The site on this PadR family transcriptional regulator from Thermoprotei poses a mixed chemical problem. Oily and aromatic side chains lie among charges and exposed backbone, and a binder must cover them while compensating polar groups for the water they lose. Our binder is a nanobody, numbered sequentially rather than by an antibody scheme. Every structure and outcome here is computed, with nothing measured in a lab.

Target: MPKRRPRIKAVERFKKKLTIGNLWIYIIKILTLENPLKAYDVKKRLLDLYGIKPATVTVYAVLYKMCREGLIETVRVGGETLYRPTKRGVEALNEARKIIRNIENILE

Starting nanobody: QVQLVESGGGLVQVGGSLRLSCVVSGSSFSSRAVGWYRQAPGKRREMVADINFLGDTKYAGSVKGRFTISRDNAKKTSYLQMNNVKPEDTGVYYCRLGAPNAYWGQGTQVTVSS

Predicted starting complex, target first:
Amino acid sequence: MPKRRPRIKAVERFKKKLTIGNLWIYIIKILTLENPLKAYDVKKRLLDLYGIKPATVTVYAVLYKMCREGLIETVRVGGETLYRPTKRGVEALNEARKIIRNIENILE
Amino acid sequence: QVQLVESGGGLVQVGGSLRLSCVVSGSSFSSRAVGWYRQAPGKRREMVADINFLGDTKYAGSVKGRFTISRDNAKKTSYLQMNNVKPEDTGVYYCRLGAPNAYWGQGTQVTVSS
Repeated sequence: MPKRRPRIKAVERFKKKLTIGNLWIYIIKILTLENPLKAYDVKKRLLDLYGIKPATVTVYAVLYKMCREGLIETVRVGGETLYRPTKRGVEALNEARKIIRNIENILE
Repeated sequence: QVQLVESGGGLVQVGGSLRLSCVVSGSSFSSRAVGWYRQAPGKRREMVADINFLGDTKYAGSVKGRFTISRDNAKKTSYLQMNNVKPEDTGVYYCRLGAPNAYWGQGTQVTVSS
């Protein structure tokens, strides 16, 4: 059988923290491109665009927390709950981008 | 115009190896998921392997341990290394690039002969 490249645990942890541990970054980005969306559609976009495969319960928990933090807001359309980004959410995404750029510069 | 061009298909004997390539043009590549799918005659197209923007991979159970997906962001290219091929691996292999509406290549034929 083919030999697998050894995984570095610290790198695997880093990947998880950047994706599952910070889903809000990708969710706000998705919603700036296309809103409002149902929770199911947010989950589908995470997979289709980025190959991020969170559990369904995780997506709903993150959306709930993002709403409580004022990063996104709900919109009712035909009895369905949809989500769209807020001004505060877009600003948070911009701040995250600056932080990521600074980290990249440190790693040079 | 986004284009995905698969290559490397052909005739391979059972137990042999092939490497497929998918070259992407007209679109950003490094931030997108890339997948390989296959379709045998009379069957539905099925996922074979995918690789996300961080290099994390997932495989269909039927190919796990035999196939390896990789990507080279500088060349906007994904590779599918097929080892220890079996007759059930025969089919047309398609590359998929993640987008709101996914992009697909034209496909490349792989035929496993005994």

Each round makes replacements in the parent sequence, the best binder so far.

## Round 1

Q: The binder's F53, in CDR2, rests against target T19, Y26, Y50 and I52, and its R96, in CDR3, forms a salt bridge with target D48. Is this binder improved by F53L with R96Q?

A: It appears not; predicted binding worsens. The variant cannot be placed reliably. Losing an aromatic ring or a charge pair could each be responsible.

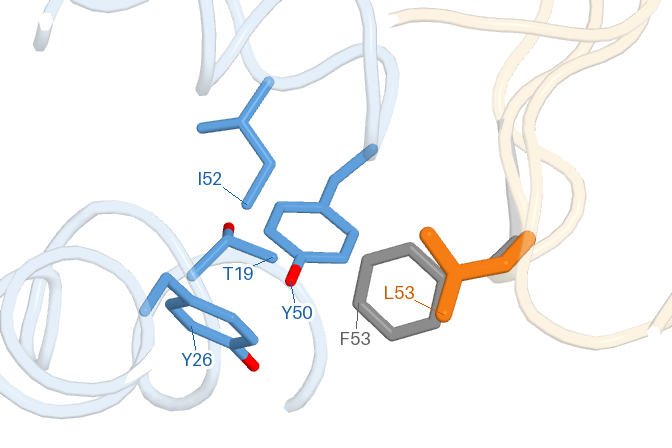
F53L laid onto the parent's pose near target T19, Y26, Y50 and I52, with the old side chain gray, the new orange and target residues blue. Each close-up shows one of several predicted models, with close polar atoms joined by dashes; the discussion ignores those that don't recur across predictions.

## Round 2

Q: The binder's A33, in CDR1, shares a backbone-to-backbone hydrogen bond with target L49. Its D56, in CDR2, pairs with target K15 near the like-charged E12. Say whether A33R with D56A hurts or helps binding.

A: It hurts, by prediction. No dependable pose emerges, so the effect of adding arginine cannot be separated from that of removing the salt bridge.

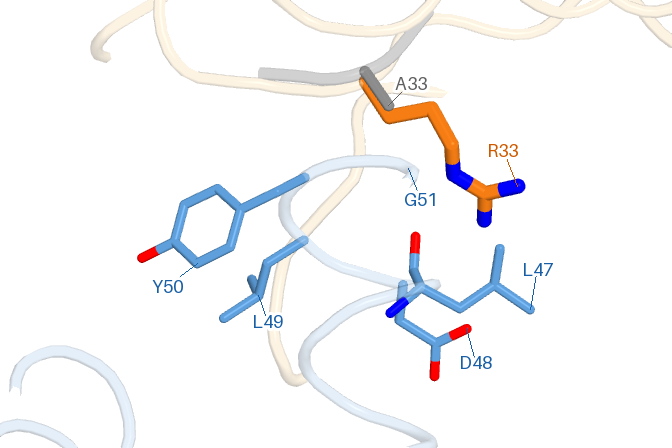
A33R beside target L47, D48, L49, Y50 and G51.

## Round 3

Q: The binder's A33 holds target L49 through its backbone. What is the expected affinity change for A33I alone?

A: An increase. I33 keeps the hydrogen bond and leans on target G51, while binder N52 stops packing there. The larger side chain probably fills space that alanine leaves open. A33I joins the parent sequence.

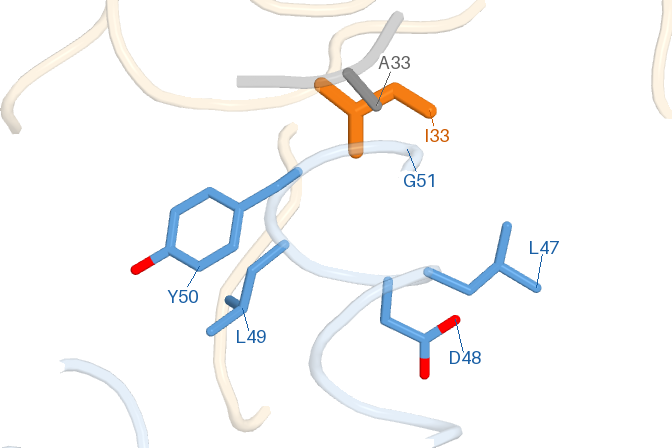
A33I beside target L47, D48, L49, Y50 and G51.

## Round 4

Q: The binder's R32, in CDR1, grazes target L49, and its F53 covers target T19, Y26, Y50 and I52. Is R32K with F53V worth making?

A: Probably not; binding is predicted to fall sharply. The pose becomes uncertain. Valine may be too short to span the ring's patch, though R32K could contribute.

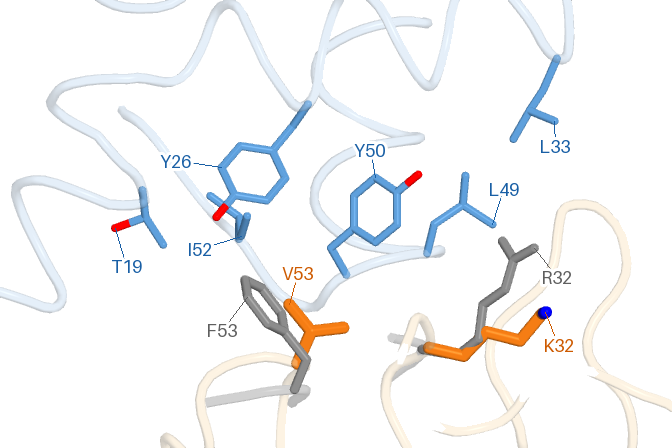
F53V and R32K with target T19, Y26, L33, L49, Y50 and I52.

## Round 5

Q: The binder's F53 sits on that same patch, and its A99, in CDR3, brushes target D48 and L49. Is this binder improved by F53I with A99I?

A: It appears not; modelled binding is far worse, with no trustworthy pose. Isoleucine is oily but lacks a flat face, so shape may matter at 53. Crowding at 99 is also possible.

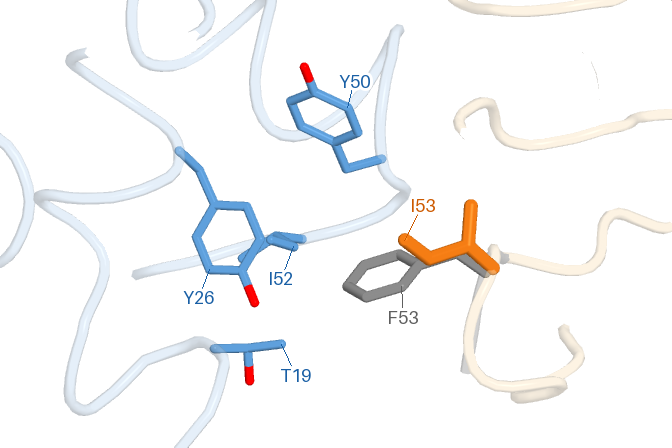
F53I laid onto the parent's pose near target T19, Y26, Y50 and I52.

## Round 6

Q: In the binder's CDR3, G98 skims target D48 and L49, and P100 rests on target L49. Does G98L with P100R hurt or help?

A: It is predicted to hurt. The binder shifts, with L98 just reaching target D48 and R100 grazing target L33 and L49. Binder I33 and N52 gain contacts with target Y50, but I33 loses its backbone bond to target L49. The added bulk may push the binder out of register.

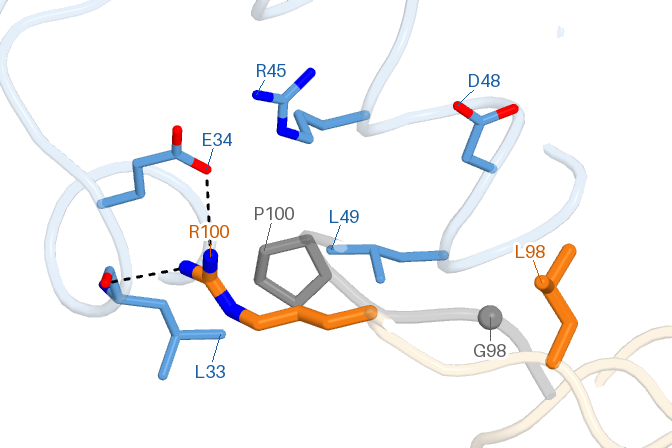
P100R and G98L with target L33, E34, R45, D48 and L49.

## Round 7

Q: Again the binder's G98 lies by target D48 and L49, and its P100 against L49. What affinity change is expected from G98A with P100L?

A: An increase. Both new residues touch only lightly, A98 at target D48 and L49, and L100 at target L33, E34, R45 and L49. Binder I33 gains packing against target Y50, whose backbone now hydrogen-bonds to binder N52. The benefit may come from making these contacts while keeping I33's backbone bond. Both replacements are carried forward.

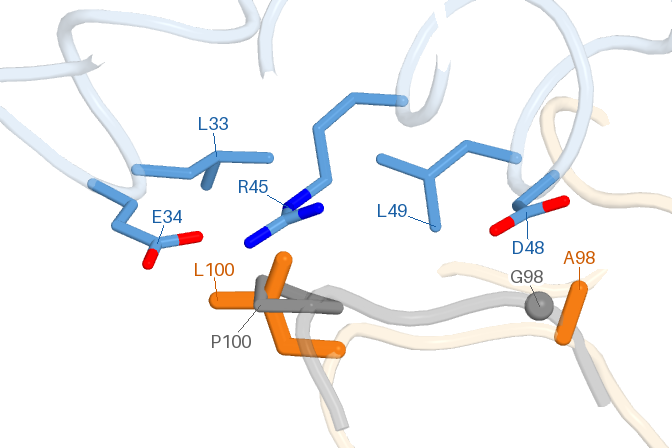
P100L and G98A with target L33, E34, R45, D48 and L49.

## Round 8

Q: The binder's S31, in CDR1, brushes target L49 and Y50, and its F53 lies against target Y26, Y50 and I52. Is S31G with F53Y worthwhile?

A: Probably not; a large fall in binding is predicted, and the placement is unclear. Tyrosine's hydroxyl may be costly to bury, or glycine may loosen CDR1.

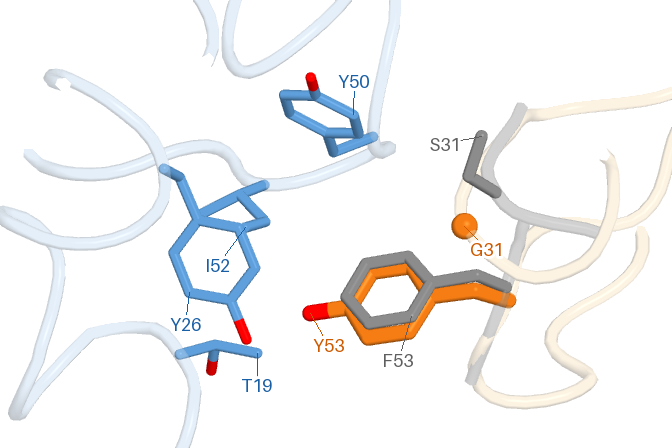
F53Y and S31G with target T19, Y26, Y50 and I52.

## Round 9

Q: The binder's L54, in CDR2, meets target K15 through packing and a backbone hydrogen bond. Its L100 skims target L33, E34, R45 and L49. Is this binder improved by L54E with L100E?

A: It appears not; predicted binding drops steeply, leaving no settled pose. Both replacements put charge where there was oily surface, and target E34 might repel the binder's E100.

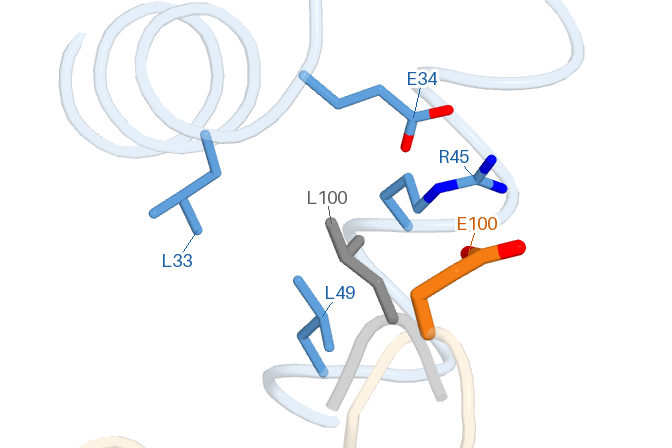
L100E laid onto the parent's pose near target L33, E34, R45 and L49.

## Round 10

Q: The binder's I33 bonds to the backbone of target L49 and nestles against L49, Y50 and G51. Its A102, in CDR3, has no lasting target contact. Say whether I33A with A102G hurts or helps.

A: It hurts predicted binding badly, and no reliable pose remains. Lost packing at 33 would fit round 3, although glycine may also make CDR3 floppier.

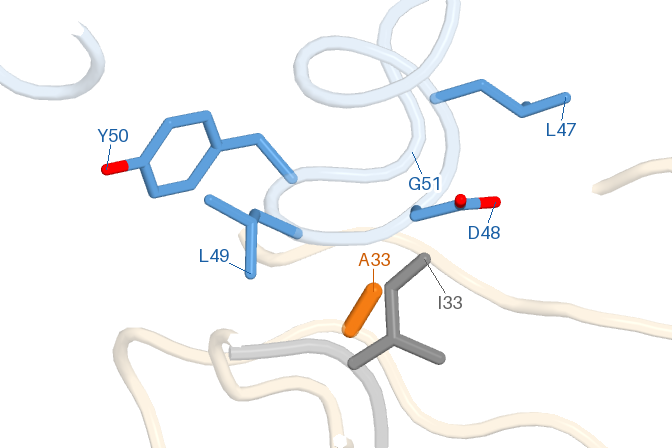
I33A beside target L47, D48, L49, Y50 and G51.

## Round 11

Q: The binder's R32 now rests on target L49, and its I33 holds target L49, Y50 and G51. What is the expected affinity change for R32K with I33K?

A: An increase. K33 hydrogen-bonds to the backbone of target L47 and D48 and lies along D48. K32 makes no steady contact, and binder F53 leaves target I52. Lysine plausibly suits this helix end, where backbone carbonyls are free to accept hydrogen bonds, though its effect is not isolated. Both replacements enter the parent sequence.

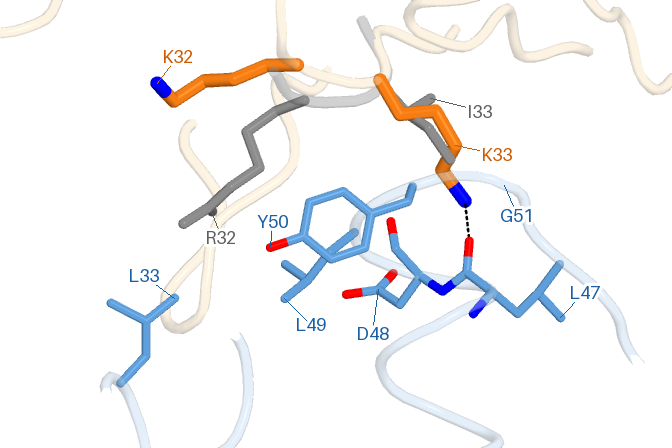
I33K and R32K with target L33, L47, D48, L49, Y50 and G51.

## Round 12

Q: The binder's D56 forms a salt bridge with target K15 but sits near the target's negative E12. Is the neutral replacement D56Q worth it?

A: Probably not; binding is predicted to fall. Q56 only grazes target K15 and G51. The attraction to K15 seems to outweigh any repulsion from E12.

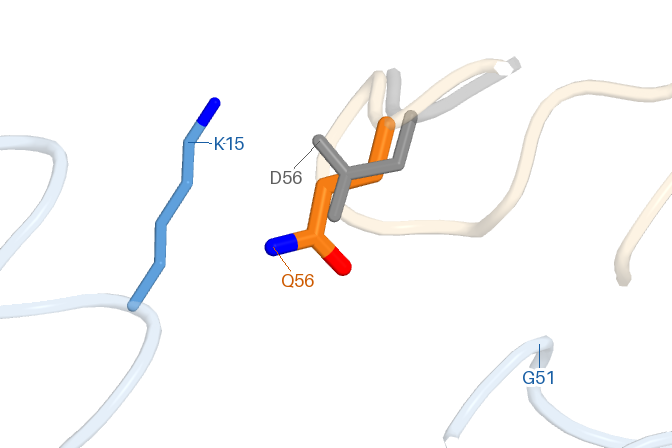
D56Q beside target K15 and G51.

## Round 13

Q: The binder's N52, in CDR2, hydrogen-bonds to the backbone of target Y50 and G51, and its L100 now leans on target L33. Is this binder improved by N52L with L100E?

A: It appears not; computed binding is much worse, and the pose is doubtful. Leucine's side chain cannot make asparagine's hydrogen bonds, and glutamate is a poor partner for an oily residue. Either could explain the loss.

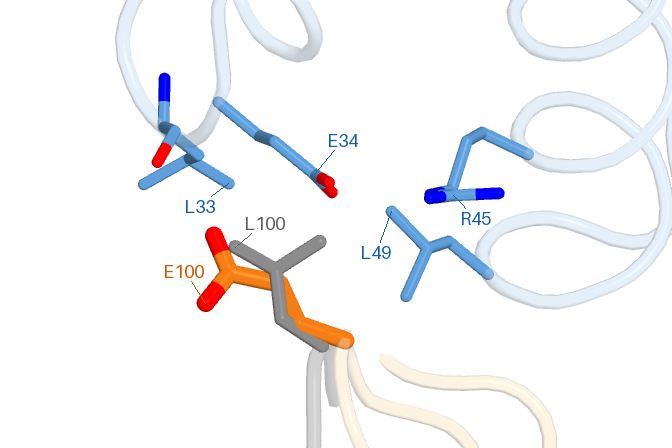
L100E beside target L33, E34, R45 and L49.

## Round 14

Q: The binder's L54 packs against and bonds to target K15, while its A99 lightly meets target D48 and L49. Does L54F with A99E hurt or help?

A: It is predicted to hurt greatly. Without a credible pose, the reasons are guesses: the ring may crowd target K15, or target D48 may repel the glutamate.

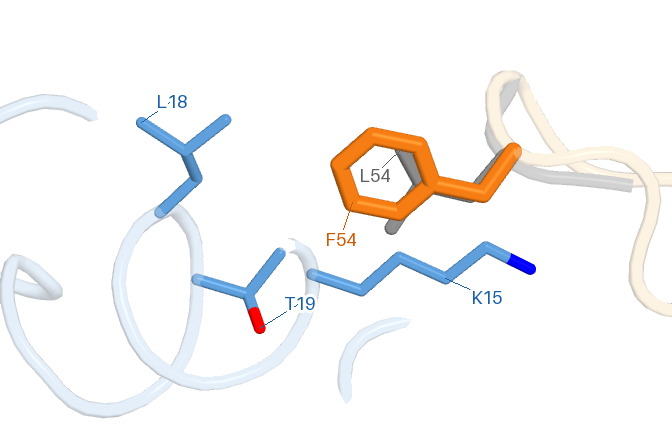
L54F beside target K15, L18 and T19.

## Round 15

Q: The binder's K33 bonds to the backbone of target L47 and D48, and its F53 rests on target Y26 and Y50. What affinity change is expected from K33I with F53L?

A: A large decrease, with no clear binding arrangement. Isoleucine served at 33 earlier, which casts suspicion on F53L, but giving up lysine's hydrogen bonds probably costs something too.

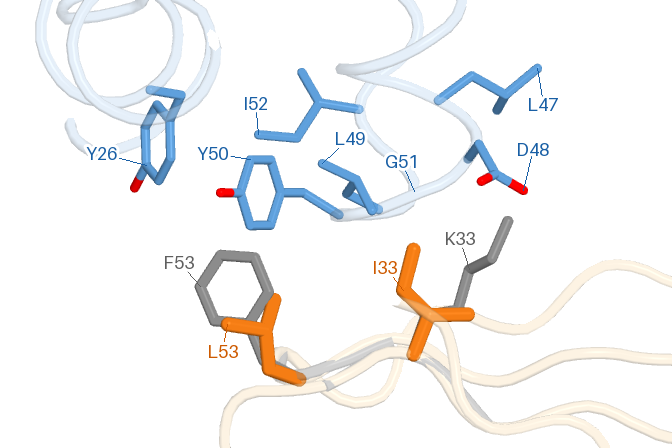
K33I and F53L laid onto the parent's pose near target Y26 and L47 through I52.

## Round 16

Q: The binder's N52 bonds to the backbone of target Y50 and G51, and its A98 now sits against target L49. Is N52T with A98L worth trying?

A: Probably not; predicted binding falls heavily, and the binder's position is unresolved. Threonine may not reach the target backbone. Leucine may be too bulky at 98, as round 6 also suggests.

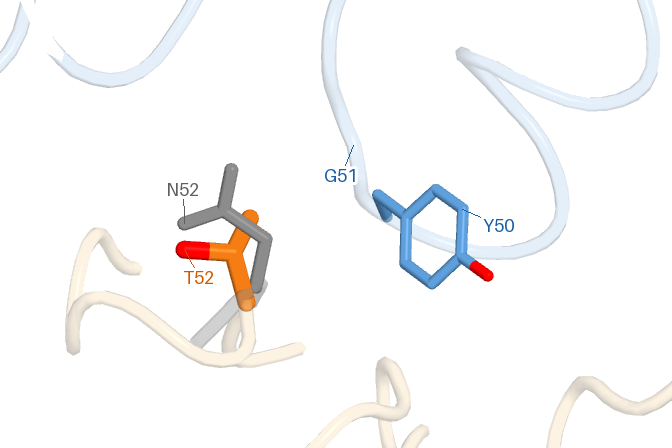
N52T beside target Y50 and G51.

## What this target wants

The best design comes from round 11. It carries R32K, A33K, G98A and P100L relative to the start and is predicted to bind far better, with a confidently modelled interface.

Final nanobody: QVQLVESGGGLVQVGGSLRLSCVVSGSSFSSKKVGWYRQAPGKRREMVADINFLGDTKYAGSVKGRFTISRDNAKKTSYLQMNNVKPEDTGVYYCRLAALNAYWGQGTQVTVSS

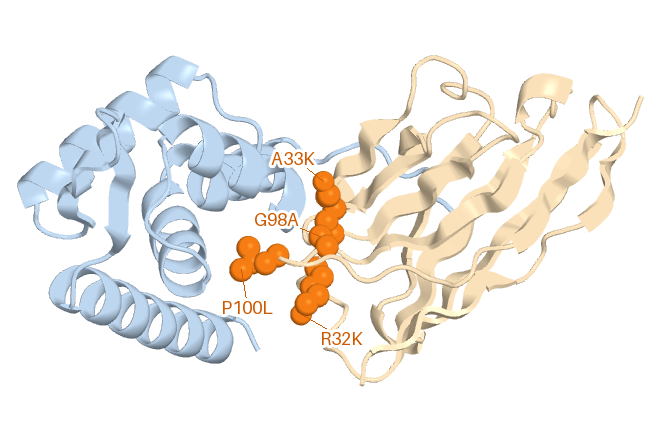
The final complex, with the target pale blue, the binder pale orange and side chains that differ from the start as orange spheres.

The predictions favor a binder that hydrogen-bonds to the target backbone from L47 to G51, using lysine at binder position 33 and asparagine at 52. At 33, isoleucine also beats alanine. In CDR2 they favor F53 against target Y26 and Y50, with L54 and a negative D56 at target K15. In CDR3 they favor keeping R96 paired with target D48, a small A98 on target L49, and an oily L100 on target L33.

The predictions argue against neutralizing binder D56. They also disfavor replacing F53 or N52, putting leucine at 98, enlarging 99, or placing charge at 54 or 100, although these warnings rest on paired replacements and are less certain.